The target was a spore coat protein from Bacillaceae.

Target sequence: MEEKNKKCIHDVLMTIPPNYPVNTIYLNGFPVKVWAFSNMDCEKCVAYFVNEEGQVVIFDIAKIDGISFGELEDDDFDDC

Starting minibinder: QSQFERYQRRLFSDPSLFLRQARRNLRRMVPRSEVDEVADRAWRIVRENPDYFEANLHNHALLFRLLKYAISQ

Predicted starting complex, target first:
């Protein structure tokens, strides 16, 4: 029994480094404004973000429905 | 040490990694013409305060708060 839905968001978060810009985190369809990803703790199944006020906000990874990175800069997606 | 703190230590000790991450964040915080100046100022603050940053590597908002401070200078 291999259900991967929760791992899809987990896999995305594993691919981005700490401090990576993030615009919005969706919780059960509701948008929550954030500024950047910080880290995730796979053992506790939580993800840490920083919001626009410099506060750390913590989400249960299982409750994240989506992630918006906002508008990508040209030099962000081909950074050698 | 946690894997996160090891990354943060590398971030705040490697100028190439630091400036890349700082510029990426600053593009959303200041006009593009100011990005390099503020990033350089932020790096100077790091170099001048090594004990502070070493003591705060666990803080998830460390880079964000540094960049906001550097903007205000």
């Amino acid at each position: 029994m291999e259900e991967k839905n929760k791992k899809c968001i987990h896999d995305v978060l594993m691919t981005i480094p700490p401090n990576y810009p993030v615009n919005t985190i969706y919780l059960n369809g509701f948008p929550v404004k954030v500024w950047a990803f910080s880290n995730m703790d796979c053992e506790k199944c939580v993800a840490y973000f920083v919001n626009e006020e410099g506060q750390v906000v913590i989400f249960d990874i299982a409750k994240i429905d989506g992630i918006s990175f906002g508008e990508l800069e040209d030099d962000d997606f081909d950074d050698c | 040490q946690s894997q996160f703190e090891r990354y943060q230590r590398r971030l705040f000790s490697d100028p190439s990694l630091f400036l890349r991450q700082a510029r990426r964040n600053l593009r959303r915080m200041v006009p593009r013409s100011e990005v390099d100046e503020v990033a350089d100022r932020a790096w100077r603050i790091v170099r001048e305060n090594p004990d502070y940053f070493e003591a705060n590597l666990h803080n998830h908002a460390l880079l964000f708060r540094l960049l906001k401070y550097a903007i205000s200078q």

Every structure and binding outcome here was predicted from a computed model, and none was measured.

The first mutant changed binder Leu11 to Met and Arg27 to Lys. Leu11 had grazed target Asn19, while Arg27, in helix 2, had rested against target Glu73 and formed salt bridges with Asp75 and Asp76. Predicted binding was essentially unchanged, so the starting sequence remained the working design. Met11 stayed marginal, Lys27 kept only the Asp75 bridge, and binder Tyr7 reached target Pro17. A positive charge may have sufficed beside this acidic stretch.

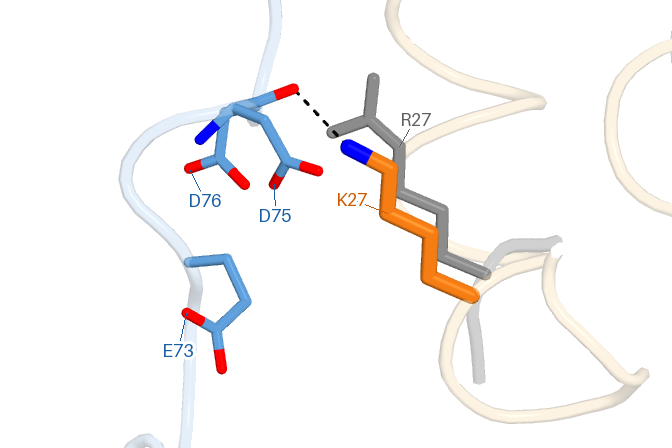
Binder Arg27 to Lys, with the old side chain gray, the new one orange, and target Glu73, Asp75 and Asp76 blue. The close-ups each come from a single predicted structure, whose polar contacts are dashed; only those that persist from model to model count as bonds in the text.

Gln21 to His and Arg28 to Val both fell in binder helix 2. Gln21 had brushed target Pro18, whereas Arg28 had lain against target Pro21 and Trp35 and hydrogen-bonded to the Trp35 backbone. The predicted effect was strongly negative. No reliable complex emerged; possibly the short, branched valine could not span that surface.

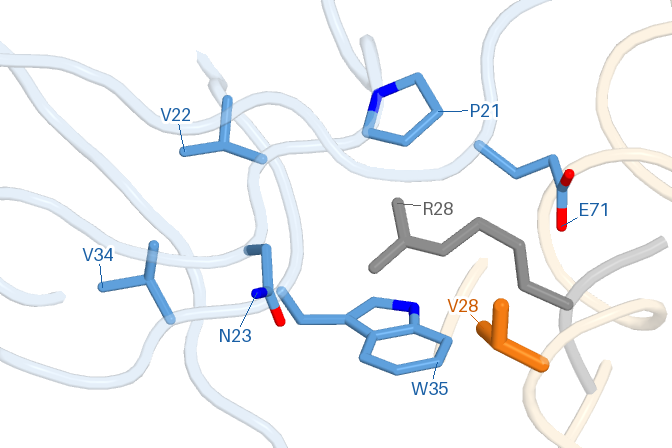
Binder Arg28 to Val, near target Pro21, Val34 and Trp35.

Arg28 to Trp was paired with Ala61 to Leu, altering the same arginine and a binder loop residue that touched target Val50. Predicted binding was greatly reduced. The binder could not be placed with confidence, and crowding by either bulky replacement was one possible cause.

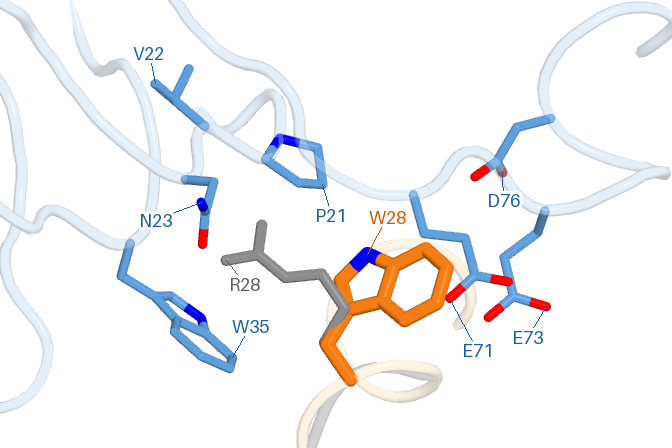
Binder Arg28 to Trp, overlaid on the earlier design's pose near target Pro21, Trp35 and Glu73.

Another mutant combined Arg28 to Phe with Ala61 to Leu, again at the contacts with target Pro21, Trp35 and Val50. It was expected to reduce affinity sharply. Its pose was also uncertain, and because the leucine was shared with the previous mutant, neither aromatic ring could be blamed alone.

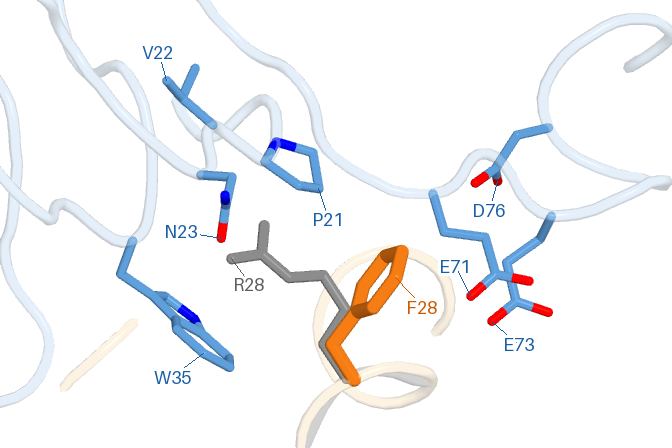
Binder Arg28 to Phe, superimposed on the earlier design's pose beside target Pro21, Trp35 and Glu73.

Arg24 to Gln came with Arg28 to Leu. Both arginines had touched target Pro21, and binder Arg24 had also met target Tyr20 and formed a salt bridge with Asp79. The predicted effect was large and negative. No dependable pose was found, though losing positive charge plausibly weakened attraction to this acidic target.

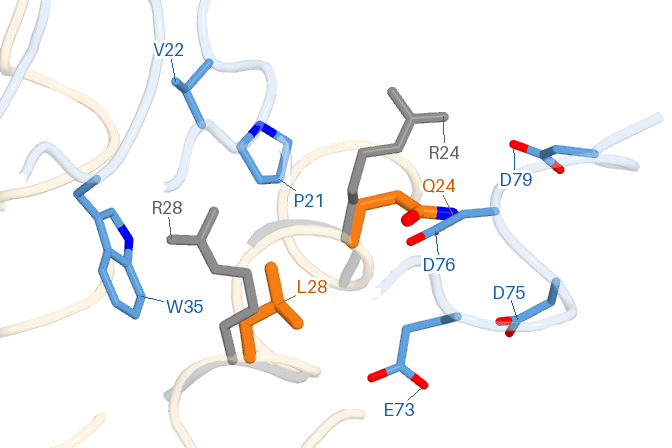
Binder Arg28 to Leu and Arg24 to Gln, laid onto the earlier design's pose near target Pro21, Trp35 and Asp79.

Next, Arg28 to Gln changed the contact with target Pro21 and Trp35, while Leu63 to Phe changed a helix 5 residue resting on target Asn19. Predicted binding was much reduced. With no trustworthy structure, the contacts could not explain the loss.

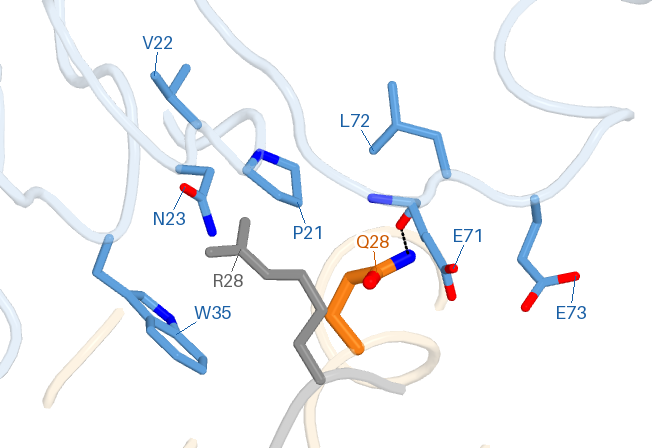
Binder Arg28 to Gln, beside target Pro21, Asn23 and Trp35.

Arg28 to Met was tried with Phe64 to Arg. Both original residues had touched target Trp35, and Phe64, in binder helix 5, had also nestled against target Val50, Glu52 and Gly54. The pair was expected to reduce affinity severely. The binding mode became uncertain, perhaps because a charged side chain suited that partly hydrophobic patch poorly.

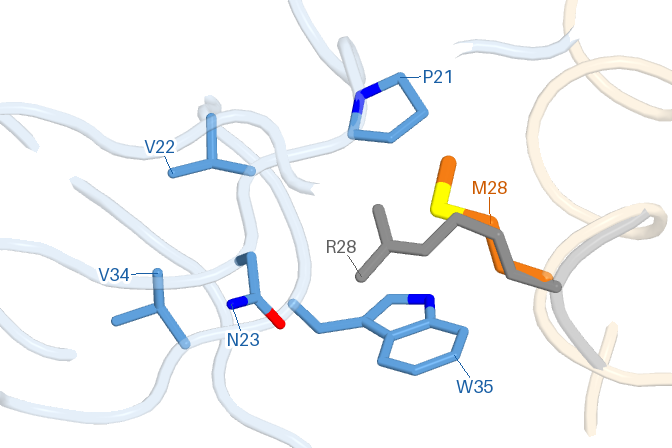
Binder Arg28 to Met, overlaid on the earlier design's pose near target Pro21, Val34 and Trp35.

Phe64 to Leu and Arg65 to Pro replaced that same ring and its neighbor, which had hydrogen-bonded to the backbone of target Gly54. Predicted binding was reduced. The model gave no firm placement. Leucine offers less packing surface and proline tends to disrupt helices, so either could have contributed.

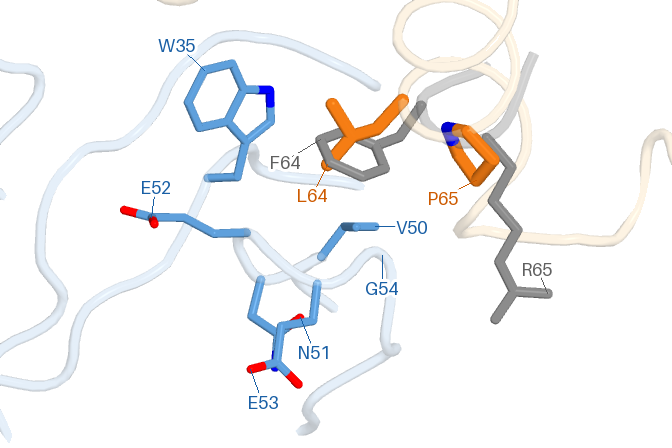
Binder Phe64 to Leu and Arg65 to Pro, facing target Trp35, Val50, Glu52 and Gly54.

Arg24 to Leu and Phe64 to Lys altered the binder's contacts around target Tyr20 and Asp79 and around Trp35 and Val50, respectively. A strongly negative effect was predicted. No convincing complex formed, conceivably because charge had been removed near an acid and added near nonpolar side chains.

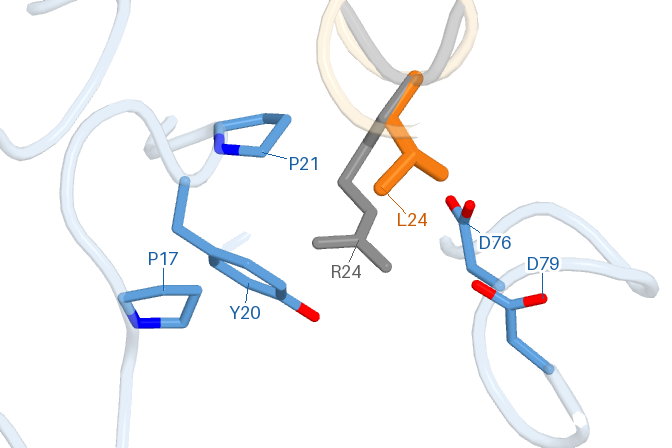
Binder Arg24 to Leu, placed on the earlier design's pose near target Tyr20, Pro21 and Asp79.

Glu34 to Arg, in binder helix 3, and Pro50 to Lys, in helix 4, changed residues with no lasting target contact. Predicted binding was greatly improved, and both mutations entered the working design. Neither new residue engaged the target steadily. Elsewhere, binder Tyr7 gained target Pro17, and binder Asn25 and Leu63 settled against target Trp35 as Arg28 lost its packing there. The benefit was presumably indirect, through added positive charge or a steadier helix without proline.

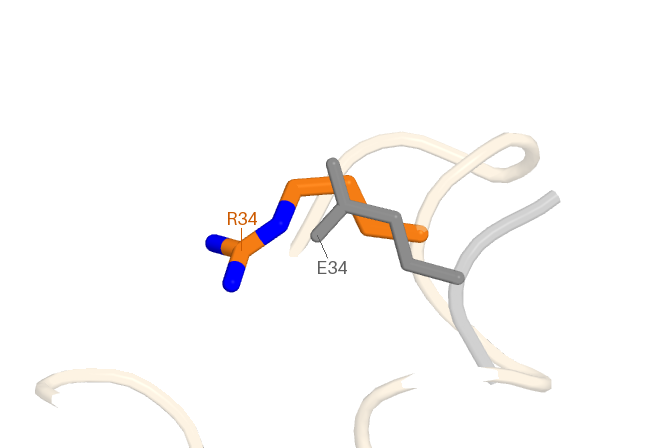
Binder Glu34 to Arg, with no target residue close enough to draw.

Leu17 to Ile, at a helix 2 position without steady target contact, accompanied Ala61 to Phe, opposite target Val50. These mutations were expected to reduce affinity greatly. The pose was unresolved, but the result fitted the idea that binder position 61 had little spare room.

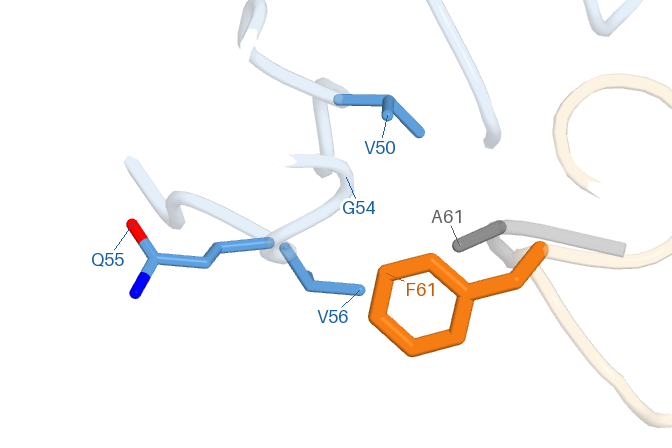
Binder Ala61 to Phe, near target Val50, Gly54 and Val56.

Phe4 to Val was combined with Ala61 to Ile. Phe4, in binder helix 1, had leaned on target Pro18 and Asn39, and the alanine on target Val50. The predicted effect was heavily negative. No reliable arrangement was obtained; lost aromatic packing and a crowded loop were both plausible causes.

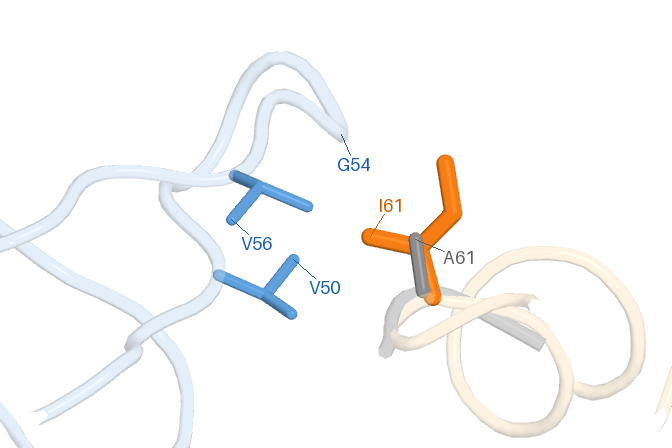
Binder Ala61 to Ile, beside target Val50, Gly54 and Val56.

Arg28 to Tyr and His60 to Tyr followed. Binder Arg28 had been touching target Pro21, while the loop residue His60 had hydrogen-bonded to target Ser38 and Asn39 and packed against Ser38, Tyr48 and Val56. Predicted binding was about unchanged, and neither mutation was kept. Tyr28 still met Pro21, and Tyr60 retained the histidine's partners, bonding to Ser38 through backbone. Binder Phe4 gained target Ser38, but binder Arg20 and Arg24 lost salt bridges to target Asp79. Arginine thus appeared replaceable at position 28, at least alongside Tyr60.

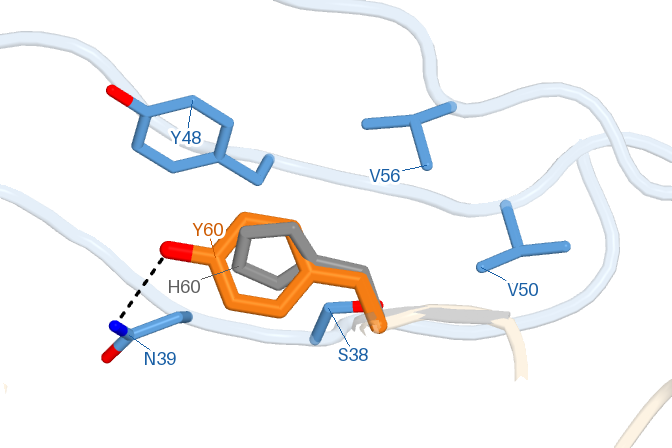
Binder His60 to Tyr, among target Ser38, Asn39, Tyr48 and Val56.

Asn25 to Met was made with Arg32 to Lys. Binder Asn25, in helix 2, had hydrogen-bonded to the target's Asn19 backbone and touched Trp35; Arg32, in helix 3, had formed a salt bridge with target Glu73. Predicted binding was sharply reduced. Met25 merely rested on Asn19, and Lys32 had no stable partner. Although binder Arg28 regained Trp35, helix 1 lost contacts with target Pro17, Pro18 and Asn19. The asparagine's hydrogen bond may have helped align the binder, though the lost salt bridge could also have mattered.

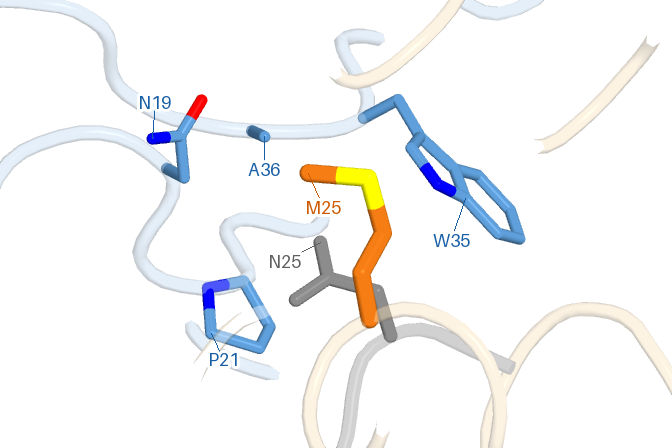
Binder Asn25 to Met, near target Asn19, Pro21 and Trp35.

In helix 1, Gln8 to Lys and Leu11 to Lys replaced a hydrogen-bond partner of target Asn19 and a residue that only skimmed it. The predicted effect was strongly negative. The complex could not be modeled confidently, but the outcome suggested that extra positive charge was not helpful everywhere.

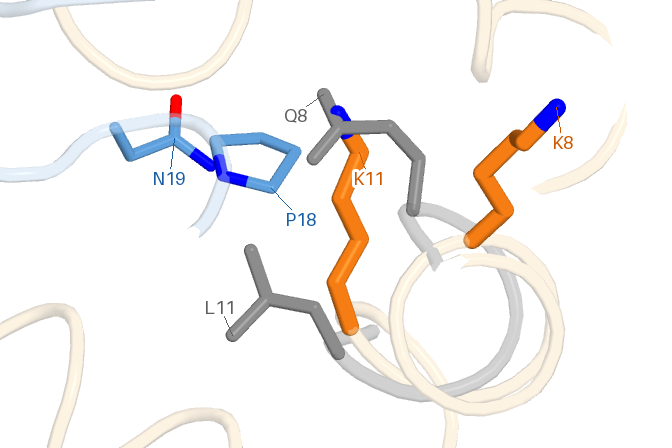
Binder Gln8 to Lys and Leu11 to Lys, superimposed on the earlier design's pose beside target Pro18 and Asn19.

Leu57 to Ile, in a binder loop, and Tyr69 to Lys, in helix 5, involved no persistent target contacts. This mutant was expected to enhance affinity and became the working design. The new residues also stayed off the interface, and salt bridges from binder Arg27 to target Asp75 and binder Arg32 to target Glu73 disappeared. The contacts did not explain the gain, although overall charge might have contributed.

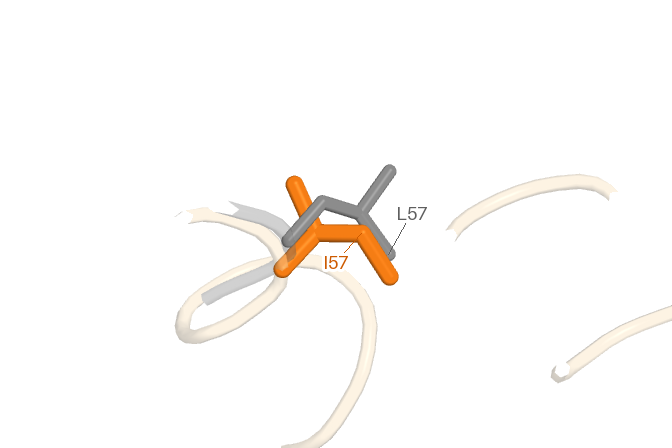
Binder Leu57 to Ile, with no target residue near enough to show.

Gln21 to Phe was paired with His60 to Phe. By then binder Gln21 lay against target Asn19 and hydrogen-bonded to its backbone, while His60 bonded to target Ser38 and touched Tyr48 and Val56. Predicted binding was greatly reduced. Phe21 packed against target Pro17 and Asn19, and Phe60 against Ser38, Asn39, Tyr48 and Val56, but the hydrogen bonds were gone. Packing apparently could not replace polar bonding at one or both sites.

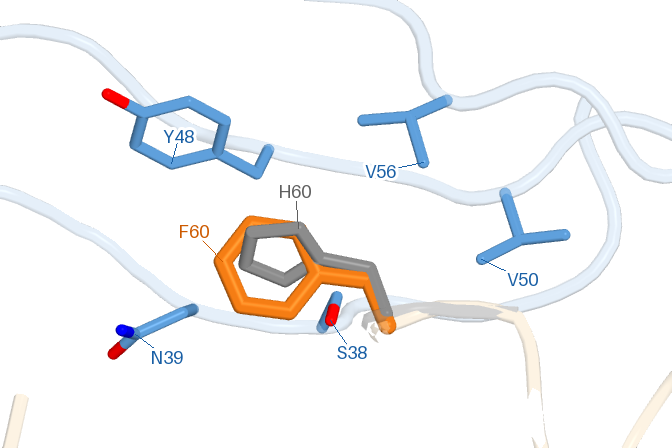
Binder His60 to Phe, facing target Ser38, Asn39, Tyr48 and Val56.

Phe4 to Ile and Ala61 to Phe changed the ring lying on target Pro18, Ser38 and Asn39 and the methyl group touching target Val50. They were expected to reduce affinity substantially. No credible pose resulted, again consistent with crowding at binder position 61, though the lost ring may have shared responsibility.

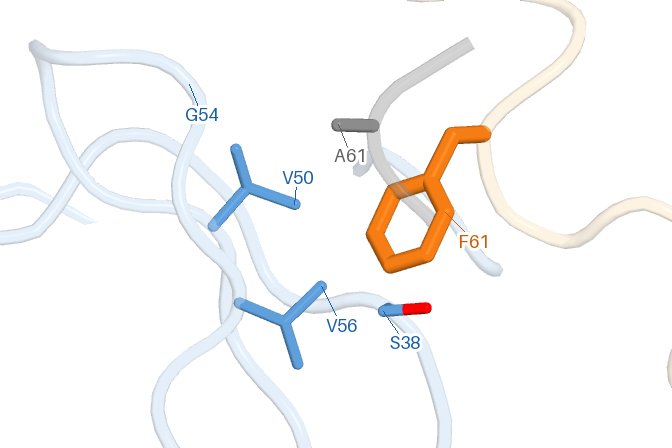
Binder Ala61 to Phe, near target Ser38, Val50 and Val56.

The best design overall carried Glu34 to Arg, Pro50 to Lys, Leu57 to Ile and Tyr69 to Lys. Its interface was modeled confidently, and its predicted binding was greatly improved over the start.

Final sequence: QSQFERYQRRLFSDPSLFLRQARRNLRRMVPRSRVDEVADRAWRIVRENKDYFEANIHNHALLFRLLKKAISQ

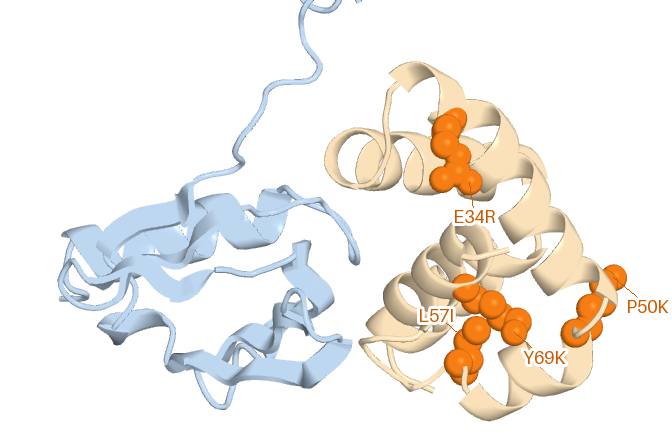
The whole final complex, with the target pale blue, the binder pale orange, and side chains that differ from the start as orange spheres.

The predictions favored keeping the starting interface residues. Binder Phe4 and Tyr7 supplied aromatic packing around target Pro18, while hydrophobic Met29, Leu63, Phe64 and Leu67 gathered around target Trp35. Binder Gln8, Gln21 and Asn25 offered neutral amides for hydrogen bonding to target Asn19. Position 60 suited a ring capable of hydrogen bonding, histidine or tyrosine, near target Ser38, and position 61 suited a small alanine against target Val50. Binder Arg24 covered target Tyr20 and Pro21, and Arg27 paired with target Glu73. Binder Arg28 ultimately bonded to the backbones of target Val22, Val34 and Trp35 and formed a salt bridge with Glu52; among its replacements, only tyrosine appeared in a mutant that preserved predicted binding.

The predictions disfavored mutants that enlarged binder Ala61, removed the rings of Phe4 or Phe64, gave up hydrogen bonds to target Asn19 or Ser38, or put proline in helix 5. Gains came from mutations outside the contact surface that, as pairs, made the binder more positive toward an acidic target. Because every mutation had a partner, each single-position preference remained an inference.